Target, an ASCH domain-containing protein: MILGFRTTHKGRPTGFVEKINSGQKIHTLREDKNQRWRAGRHIEFATGVRTKQYSQFKNDTCKSTQRVFMSMGQVRLEISIDDTYLYPPDIKELAINDGFDTVEDFYNWFVPLVQEAEKDGKHGLPLRLIHWTDKRY

Starting binder: SSWVDAIMKALSELFAPPDDEDDDDDDDTDDLMDKVYEAVDNYVEYSDDDDVEYLLELLEKYIEKNKDNPFAVDFIKEIISELKNR

The site combines strand residues of the target, including Met1, Ile2, Arg30 and Glu44, with loops carrying Arg6, Arg36, Val49, Arg50 and Tyr54. The helical binder meets it mainly through helices 2 and 4, helped by the end of helix 1 and an acidic loop. Every structure and effect on binding here is a computer prediction, presumably reasonable but not measured.

Each trial alters the best design so far, called the parent. Changed residues always belong to the binder, and the partners they touch to the target.

## Trial 1

D24P and D26V replace two aspartates, in the loop and at the start of helix 2, neither with a steady target contact. As far as predicted binding goes, the pair is beneficial, and it becomes the parent. Pro24 packs on the target's Thr51 and Val26 on its Arg6. Trading idle charges for nonpolar contact probably helps, though the two contributions cannot be separated.

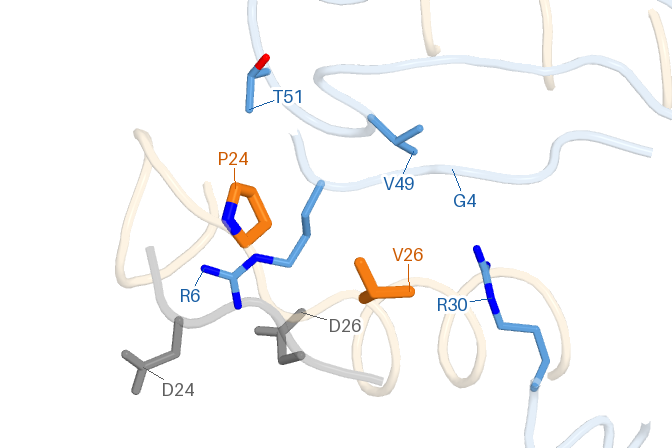
D24P and D26V near target Arg6 and Thr51, with the old binder laid onto the new pose, old side chains gray, new ones orange and target residues blue. Throughout, dashed lines are the polar contacts of just the one model drawn; the description keeps to bonds found in a majority of the models.

## Trial 2

L14I and A16L alter residues whose backbones hydrogen-bond to the target's Arg50, on which Leu14 also packs. V26N replaces the valine on Arg6. The mutant looks like a step backward in the model, so the parent stays. The Arg50 contacts survive, but Asn26 has no steady partner. Losing the packing on Arg6 is a plausible cost.

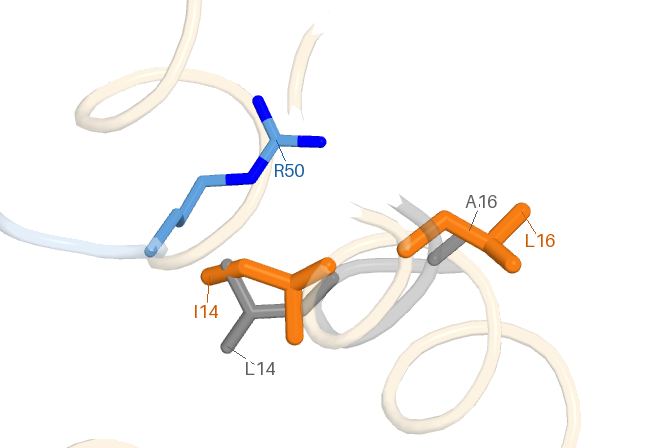
L14I and A16L beside target Arg50.

## Trial 3

D30E and E82D alter salt bridges to the target's Arg30 and Arg41. D74R replaces a helix 4 aspartate that packs on and hydrogen-bonds to Tyr54, close to the like-charged Glu44. Predicted binding under these changes is impaired, and they are dropped.

Glu30 keeps its bridge, Asp82 switches to Arg36, and Arg74 pairs with Glu44 but loses the Tyr54 hydrogen bond. Binder Asp34 also lets go of target Asn34. The lost hydrogen bonds may outweigh the better charge match.

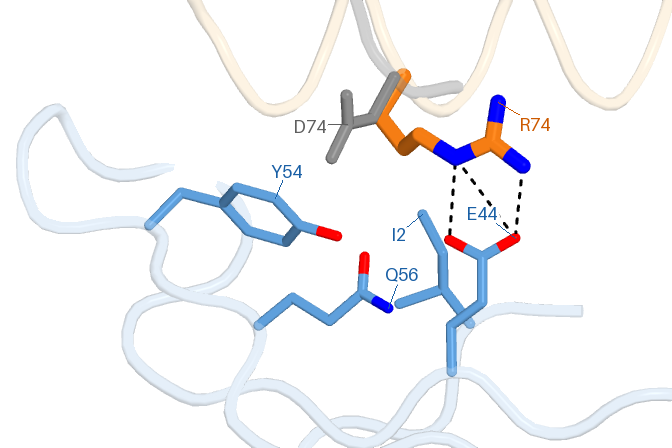
D74R among target Glu44, Tyr54 and Gln56.

## Trial 4

E13Q, A16P and P18E surround the target's Arg50, which Glu13 grazes, Ala16 binds through its backbone and Pro18 packs against. With these changes, the binder is expected to hold the target less firmly, and the parent stands. Gln13 and Pro16 only brush Arg50, and Glu18 finds no steady partner. The loop probably needs to fit around this arginine, and a nearby negative charge seems no substitute.

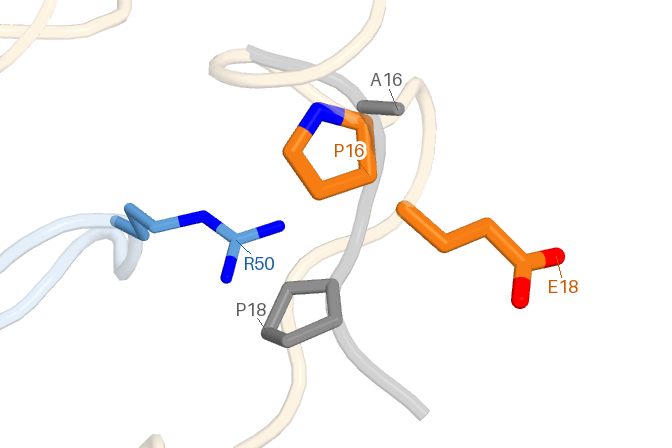
P18E and A16P at target Arg50, with the old binder laid onto the new pose.

## Trial 5

Y37K and E38T change helix 2, where Tyr37 packs on the target's Met1 and Arg36, and Glu38 skims Asn34 and Arg36. F71Y changes the helix 4 ring set among Ile2, Val49, Arg50 and Tyr54. Compared with the parent, the set is predicted to reduce affinity sharply and is discarded.

Tyr71 keeps the same neighbors and Thr38 stays marginal. Lys37 loses Met1, as does the backbone hydrogen bond from binder Glu78. A positive charge beside Arg36 may be costly, as may a hydroxyl in the largely nonpolar surroundings of position 71.

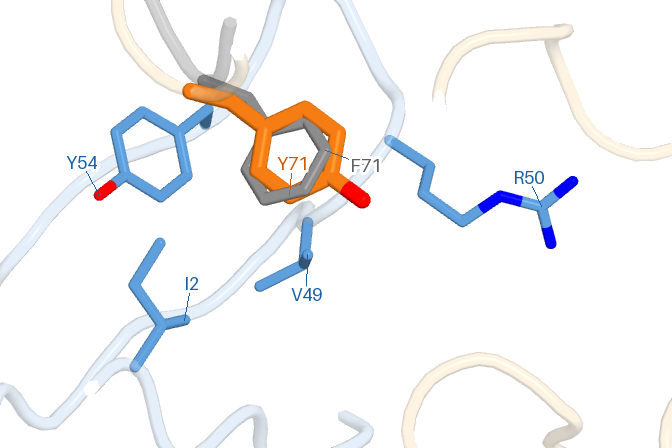
F71Y among target Ile2, Val49, Arg50 and Tyr54.

## Trial 6

L14D replaces the leucine on the target's Arg50, D30F the salt-bridge partner of Arg30, and E38A a glutamate at the edge of Asn34 and Arg36. For modelled binding, the combination is strongly detrimental, leaving the parent in place.

Asp14 keeps only its backbone bond, and binder Ala16 loses its own bond to Arg50. Phe30 packs on Leu3 and Arg30, while Ala38 has no steady contact. The new packing likely cannot repay a lost salt bridge and a looser grip on Arg50.

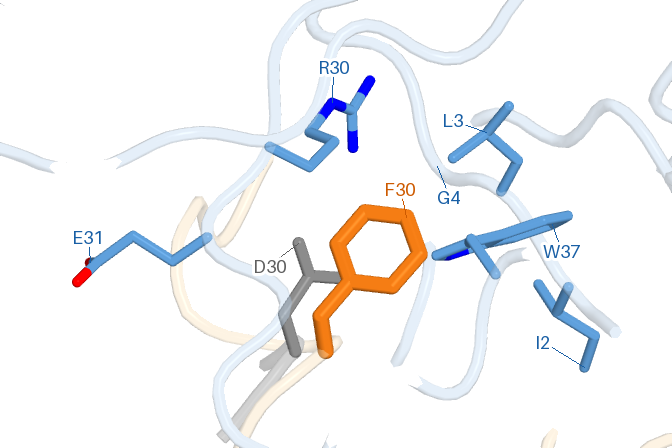
D30F near target Leu3, Arg30 and Glu31.

## Trial 7

E13K and E21D change residues with little or no target contact, and Y37T removes the ring lying on Met1 and Arg36. This mutant looks like a large step backward in prediction and is set aside. It yields no reliable pose, so new contacts cannot be read. Tyr37 is the natural suspect, having had the most contact to lose.

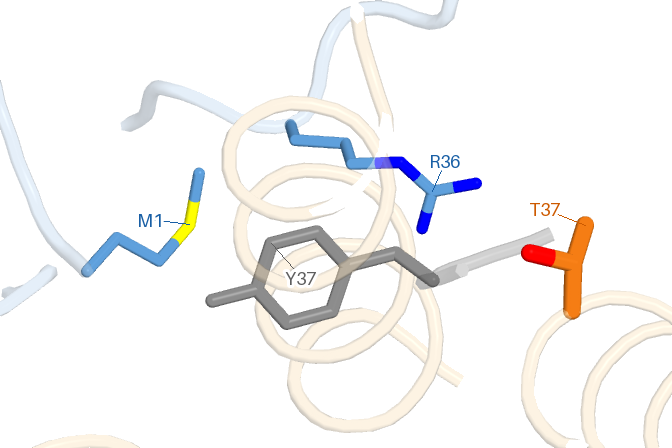
Y37T near target Met1 and Arg36, with the variant laid onto the parent's pose.

## Trial 8

L14A shortens the side chain on the target's Arg50, D23Q replaces a loop aspartate bridged to Arg6, and Y37D replaces the ring on Met1 and Arg36. Binding is predicted to be impaired, so none is kept.

Gln23 hydrogen-bonds to Arg6, Thr7 and Thr8, but Ala14 and Asp37 hardly reach their former partners. Binder Asp34 also loses its bonds to target Asn34 and Arg36. The new polar contacts apparently fall short of replacing two bulky side chains and these bonds.

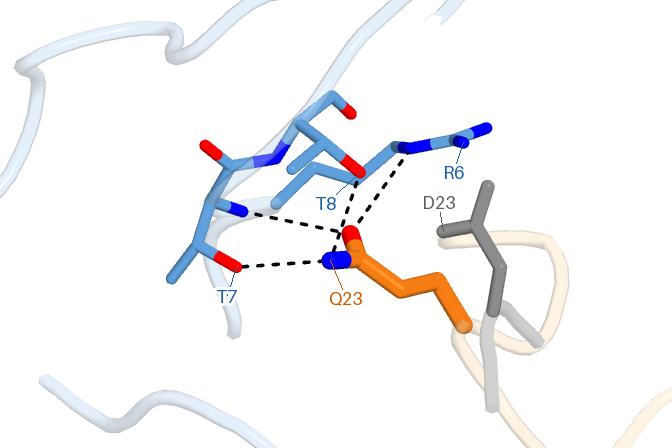
D23Q beside target Arg6, Thr7 and Thr8.

## Trial 9

E13A and E38N alter glutamates that only graze the target, and F75I replaces the helix 4 ring on its Ile2. With them, the modelled binder holds the target far less firmly, and the parent is retained. No dependable pose emerges. Isoleucine may fill the place of Phe75 poorly, but the other changes could share the blame.

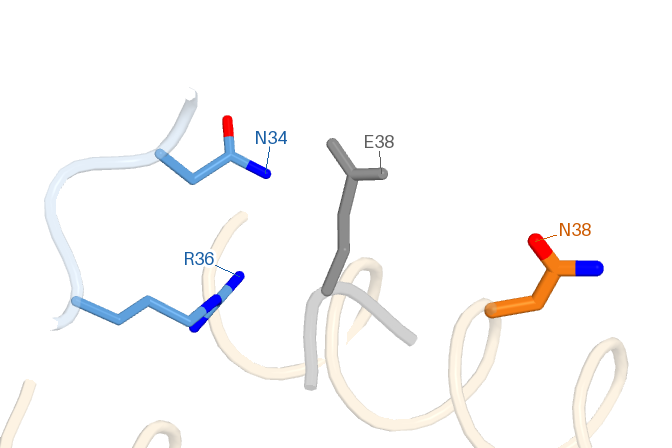
E38N near target Asn34 and Arg36, with the variant laid onto the parent's pose.

## Trial 10

D27V and D31R replace two helix 2 aspartates near the target's like-charged Glu31, with Asp31 also bridging to Lys33. N42D changes a residue without steady contact. Relative to the parent, the three are predicted to enhance affinity, and all are carried forward.

Val27 packs on the target's Leu113, and binder Arg31 forms salt bridges with target Glu31 and Glu116. Asp42 still has no partner. Turning repulsion into attraction while adding hydrophobic contact is the likely benefit.

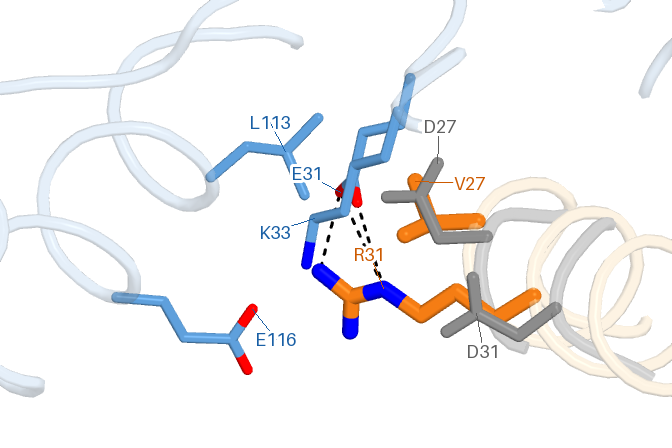
D31R and D27V near target Glu31, Lys33, Leu113 and Glu116.

## Trial 11

T29N changes a residue packed on the target's Val49 and Arg50, and E38D shortens one now hydrogen-bonded to Asn34. E78N replaces a glutamate that packs on Met1 and bonds to the backbone of Met1 and Ile2, but sits near Glu44. As far as computed binding goes, the set is beneficial and gives the new parent.

Asn29 keeps its packing and adds a hydrogen bond to Arg50. Asp38 keeps Asn34 and gains a salt bridge to Arg36. Asn78 gives up the backbone bonds but hydrogen-bonds to Glu44, where its predecessor faced repulsion. Each plausibly contributes.

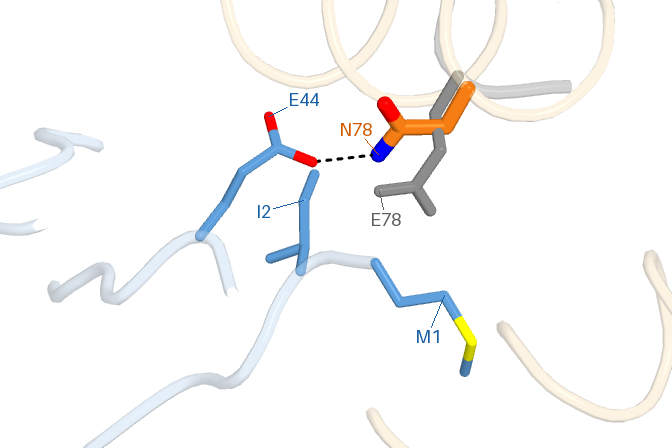
E78N near target Met1, Ile2 and Glu44.

## Trial 12

E21A alters a loop residue brushing the target's Thr51, and D34A removes the side chain bonded to Asn34 and Arg36. F71T shrinks the ring among Ile2, Val49, Arg50 and Tyr54. The mutant looks like a major step backward in the model and is not kept.

Neither alanine makes steady contact. Thr71 gains a hydrogen bond to the Arg50 backbone but no longer reaches Ile2, and binder Asp23 and Val27 lose contacts too. Weakening polar and hydrophobic anchors together probably loosens the wider interface.

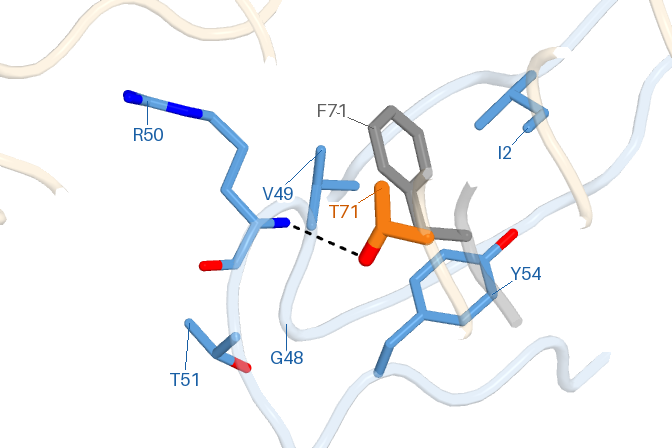
F71T among target Ile2, Val49, Arg50 and Tyr54.

## Trial 13

L14F and A16L enlarge the two residues whose backbones bind the target's Arg50, with Leu14 also packing on it. Predicted binding is severely impaired, so the parent remains. Both keep their contacts, while binder Met33 loses its packing on Ile2. The extra bulk may disturb the fit, but the contacts do not explain so large a drop.

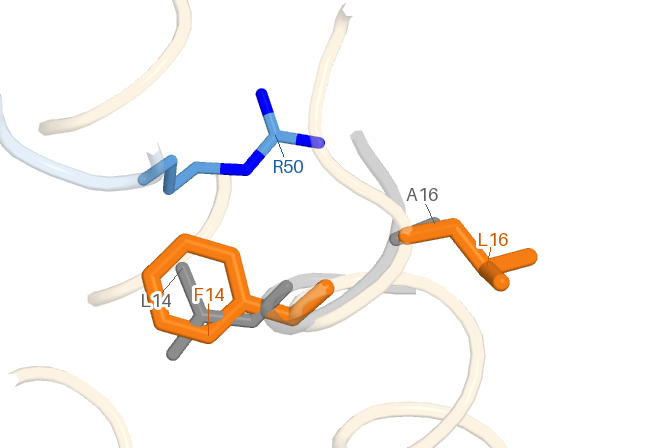
L14F and A16L beside target Arg50.

## Trial 14

L14I alters the leucine on the target's Arg50, E21A the glutamate grazing Thr51, and F71M the ring among Ile2, Val49, Arg50 and Tyr54. With these, the binder is expected to hold the target much less firmly, and they are dropped. The model finds no trustworthy pose. L14I kept its contacts in trial 2, which casts suspicion on F71M, as flexible methionine may not replace a flat ring.

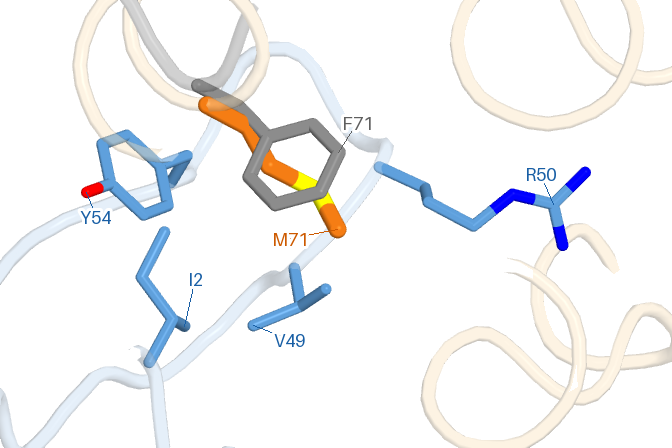
F71M near target Ile2, Val49, Arg50 and Tyr54, with the variant laid onto the parent's pose.

## Trial 15

V27F enlarges the residue on the target's Leu113, and L32I reshapes one packed on Arg50. The pair is predicted to roughly preserve affinity, and the parent stays. Phe27 spreads across Arg30, Glu31, Leu113 and Leu127, whereas Ile32 nearly loses Arg50 and binder Met33 leaves Ile2. Gains and losses may cancel.

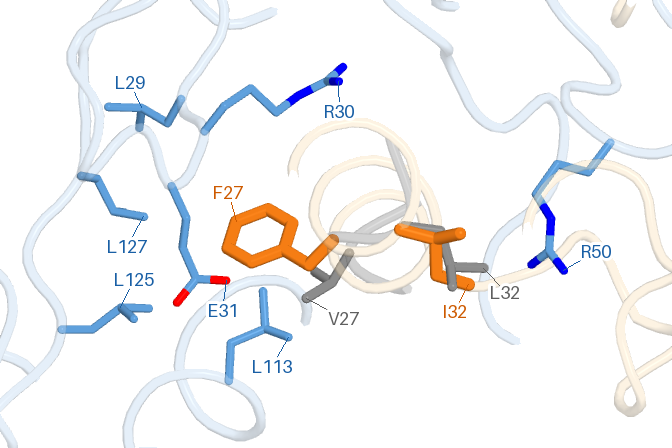
V27F and L32I with target Arg30, Glu31, Arg50, Leu113 and Leu127.

## Trial 16

R31K alters the salt bridge to the target's Glu31, and D38E lengthens the aspartate bound to Asn34 and Arg36. E53D changes a helix 3 residue with no steady contact. For predicted binding, these conservative changes are detrimental and are discarded.

Lys31 keeps its bridge, but Glu38 holds only Asn34. Binder Val26 and Val27 also lose their packing on Phe5 and Leu113. Together with trial 11, this suggests that the shorter acid at 38 is better placed for Arg36.

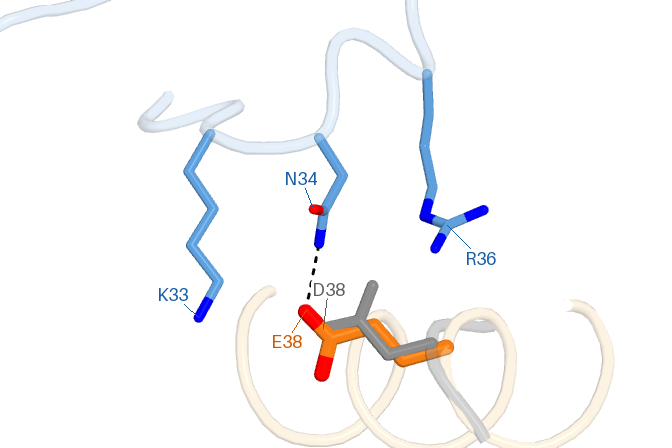
D38E near target Lys33, Asn34 and Arg36.

## Trial 17

V26E replaces the valine now on the target's Phe5, Arg6 and Arg30, and N29Q lengthens the asparagine on Val49 and Arg50. D74I removes hydrogen bonds to Tyr54 and Gln56, along with a charge near Glu44. The mutant looks like a step backward in prediction, and the parent is kept.

Glu26 adds a salt bridge to Arg30, a bond to the Arg6 backbone and packing on Trp109. However, Gln29 loses Arg50, and Ile74 only packs on Tyr54. The lost hydrogen bonds probably outweigh these gains.

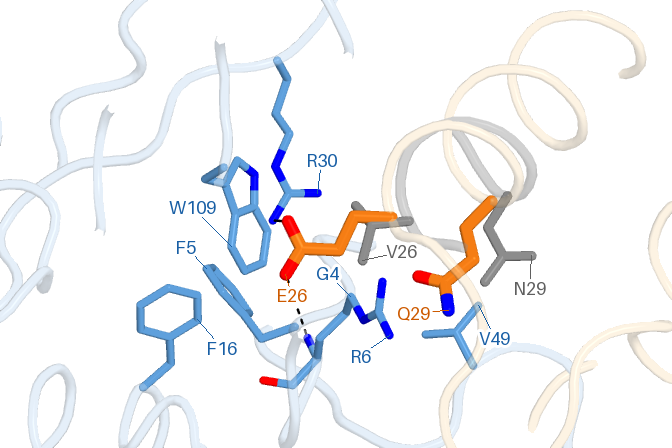
V26E and N29Q near target Phe5, Arg6, Arg30, Val49 and Trp109.

## What the target wants

The best design comes from trial 11 and carries D24P, D26V, D27V, T29N, D31R, E38D, N42D and E78N. Its interface is modelled with confidence, and it is predicted to bind far better than the start.

Final binder: SSWVDAIMKALSELFAPPDDEDDPDVVDNDRLMDKVYDAVDDYVEYSDDDDVEYLLELLEKYIEKNKDNPFAVDFIKNIISELKNR

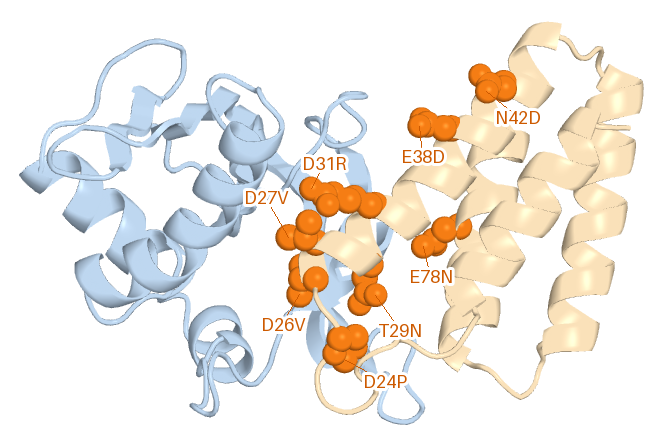
The final complex, with the target pale blue, the binder pale orange and side chains that differ from the start as orange spheres.

Since every trial combines changes, preferences at single positions are inferences. The predictions favor aromatic anchors on the binder: Phe71 and Phe75 on the target's Ile2, and Tyr37 on Met1 and Arg36. They favor surrounding target Arg50 with Leu14, Ala16, Pro18, Leu32 and hydrogen-bonding Asn29, and placing nonpolar residues at binder positions 24, 26 and 27.

Charge is best matched locally. Binder aspartates at 23, 30, 34, 38 and 41, plus Glu82, meet the target's arginines. Its Glu31 suits a binder arginine at 31, and its Glu44 a neutral asparagine at 78. Binder Asp74 appears worth keeping for its hydrogen bonds despite the nearby like charge.

The predictions disfavor replacing the aromatic anchors, reshaping positions 14 and 16, crowding target Glu31 with acids, and trading established hydrogen bonds for new contacts elsewhere.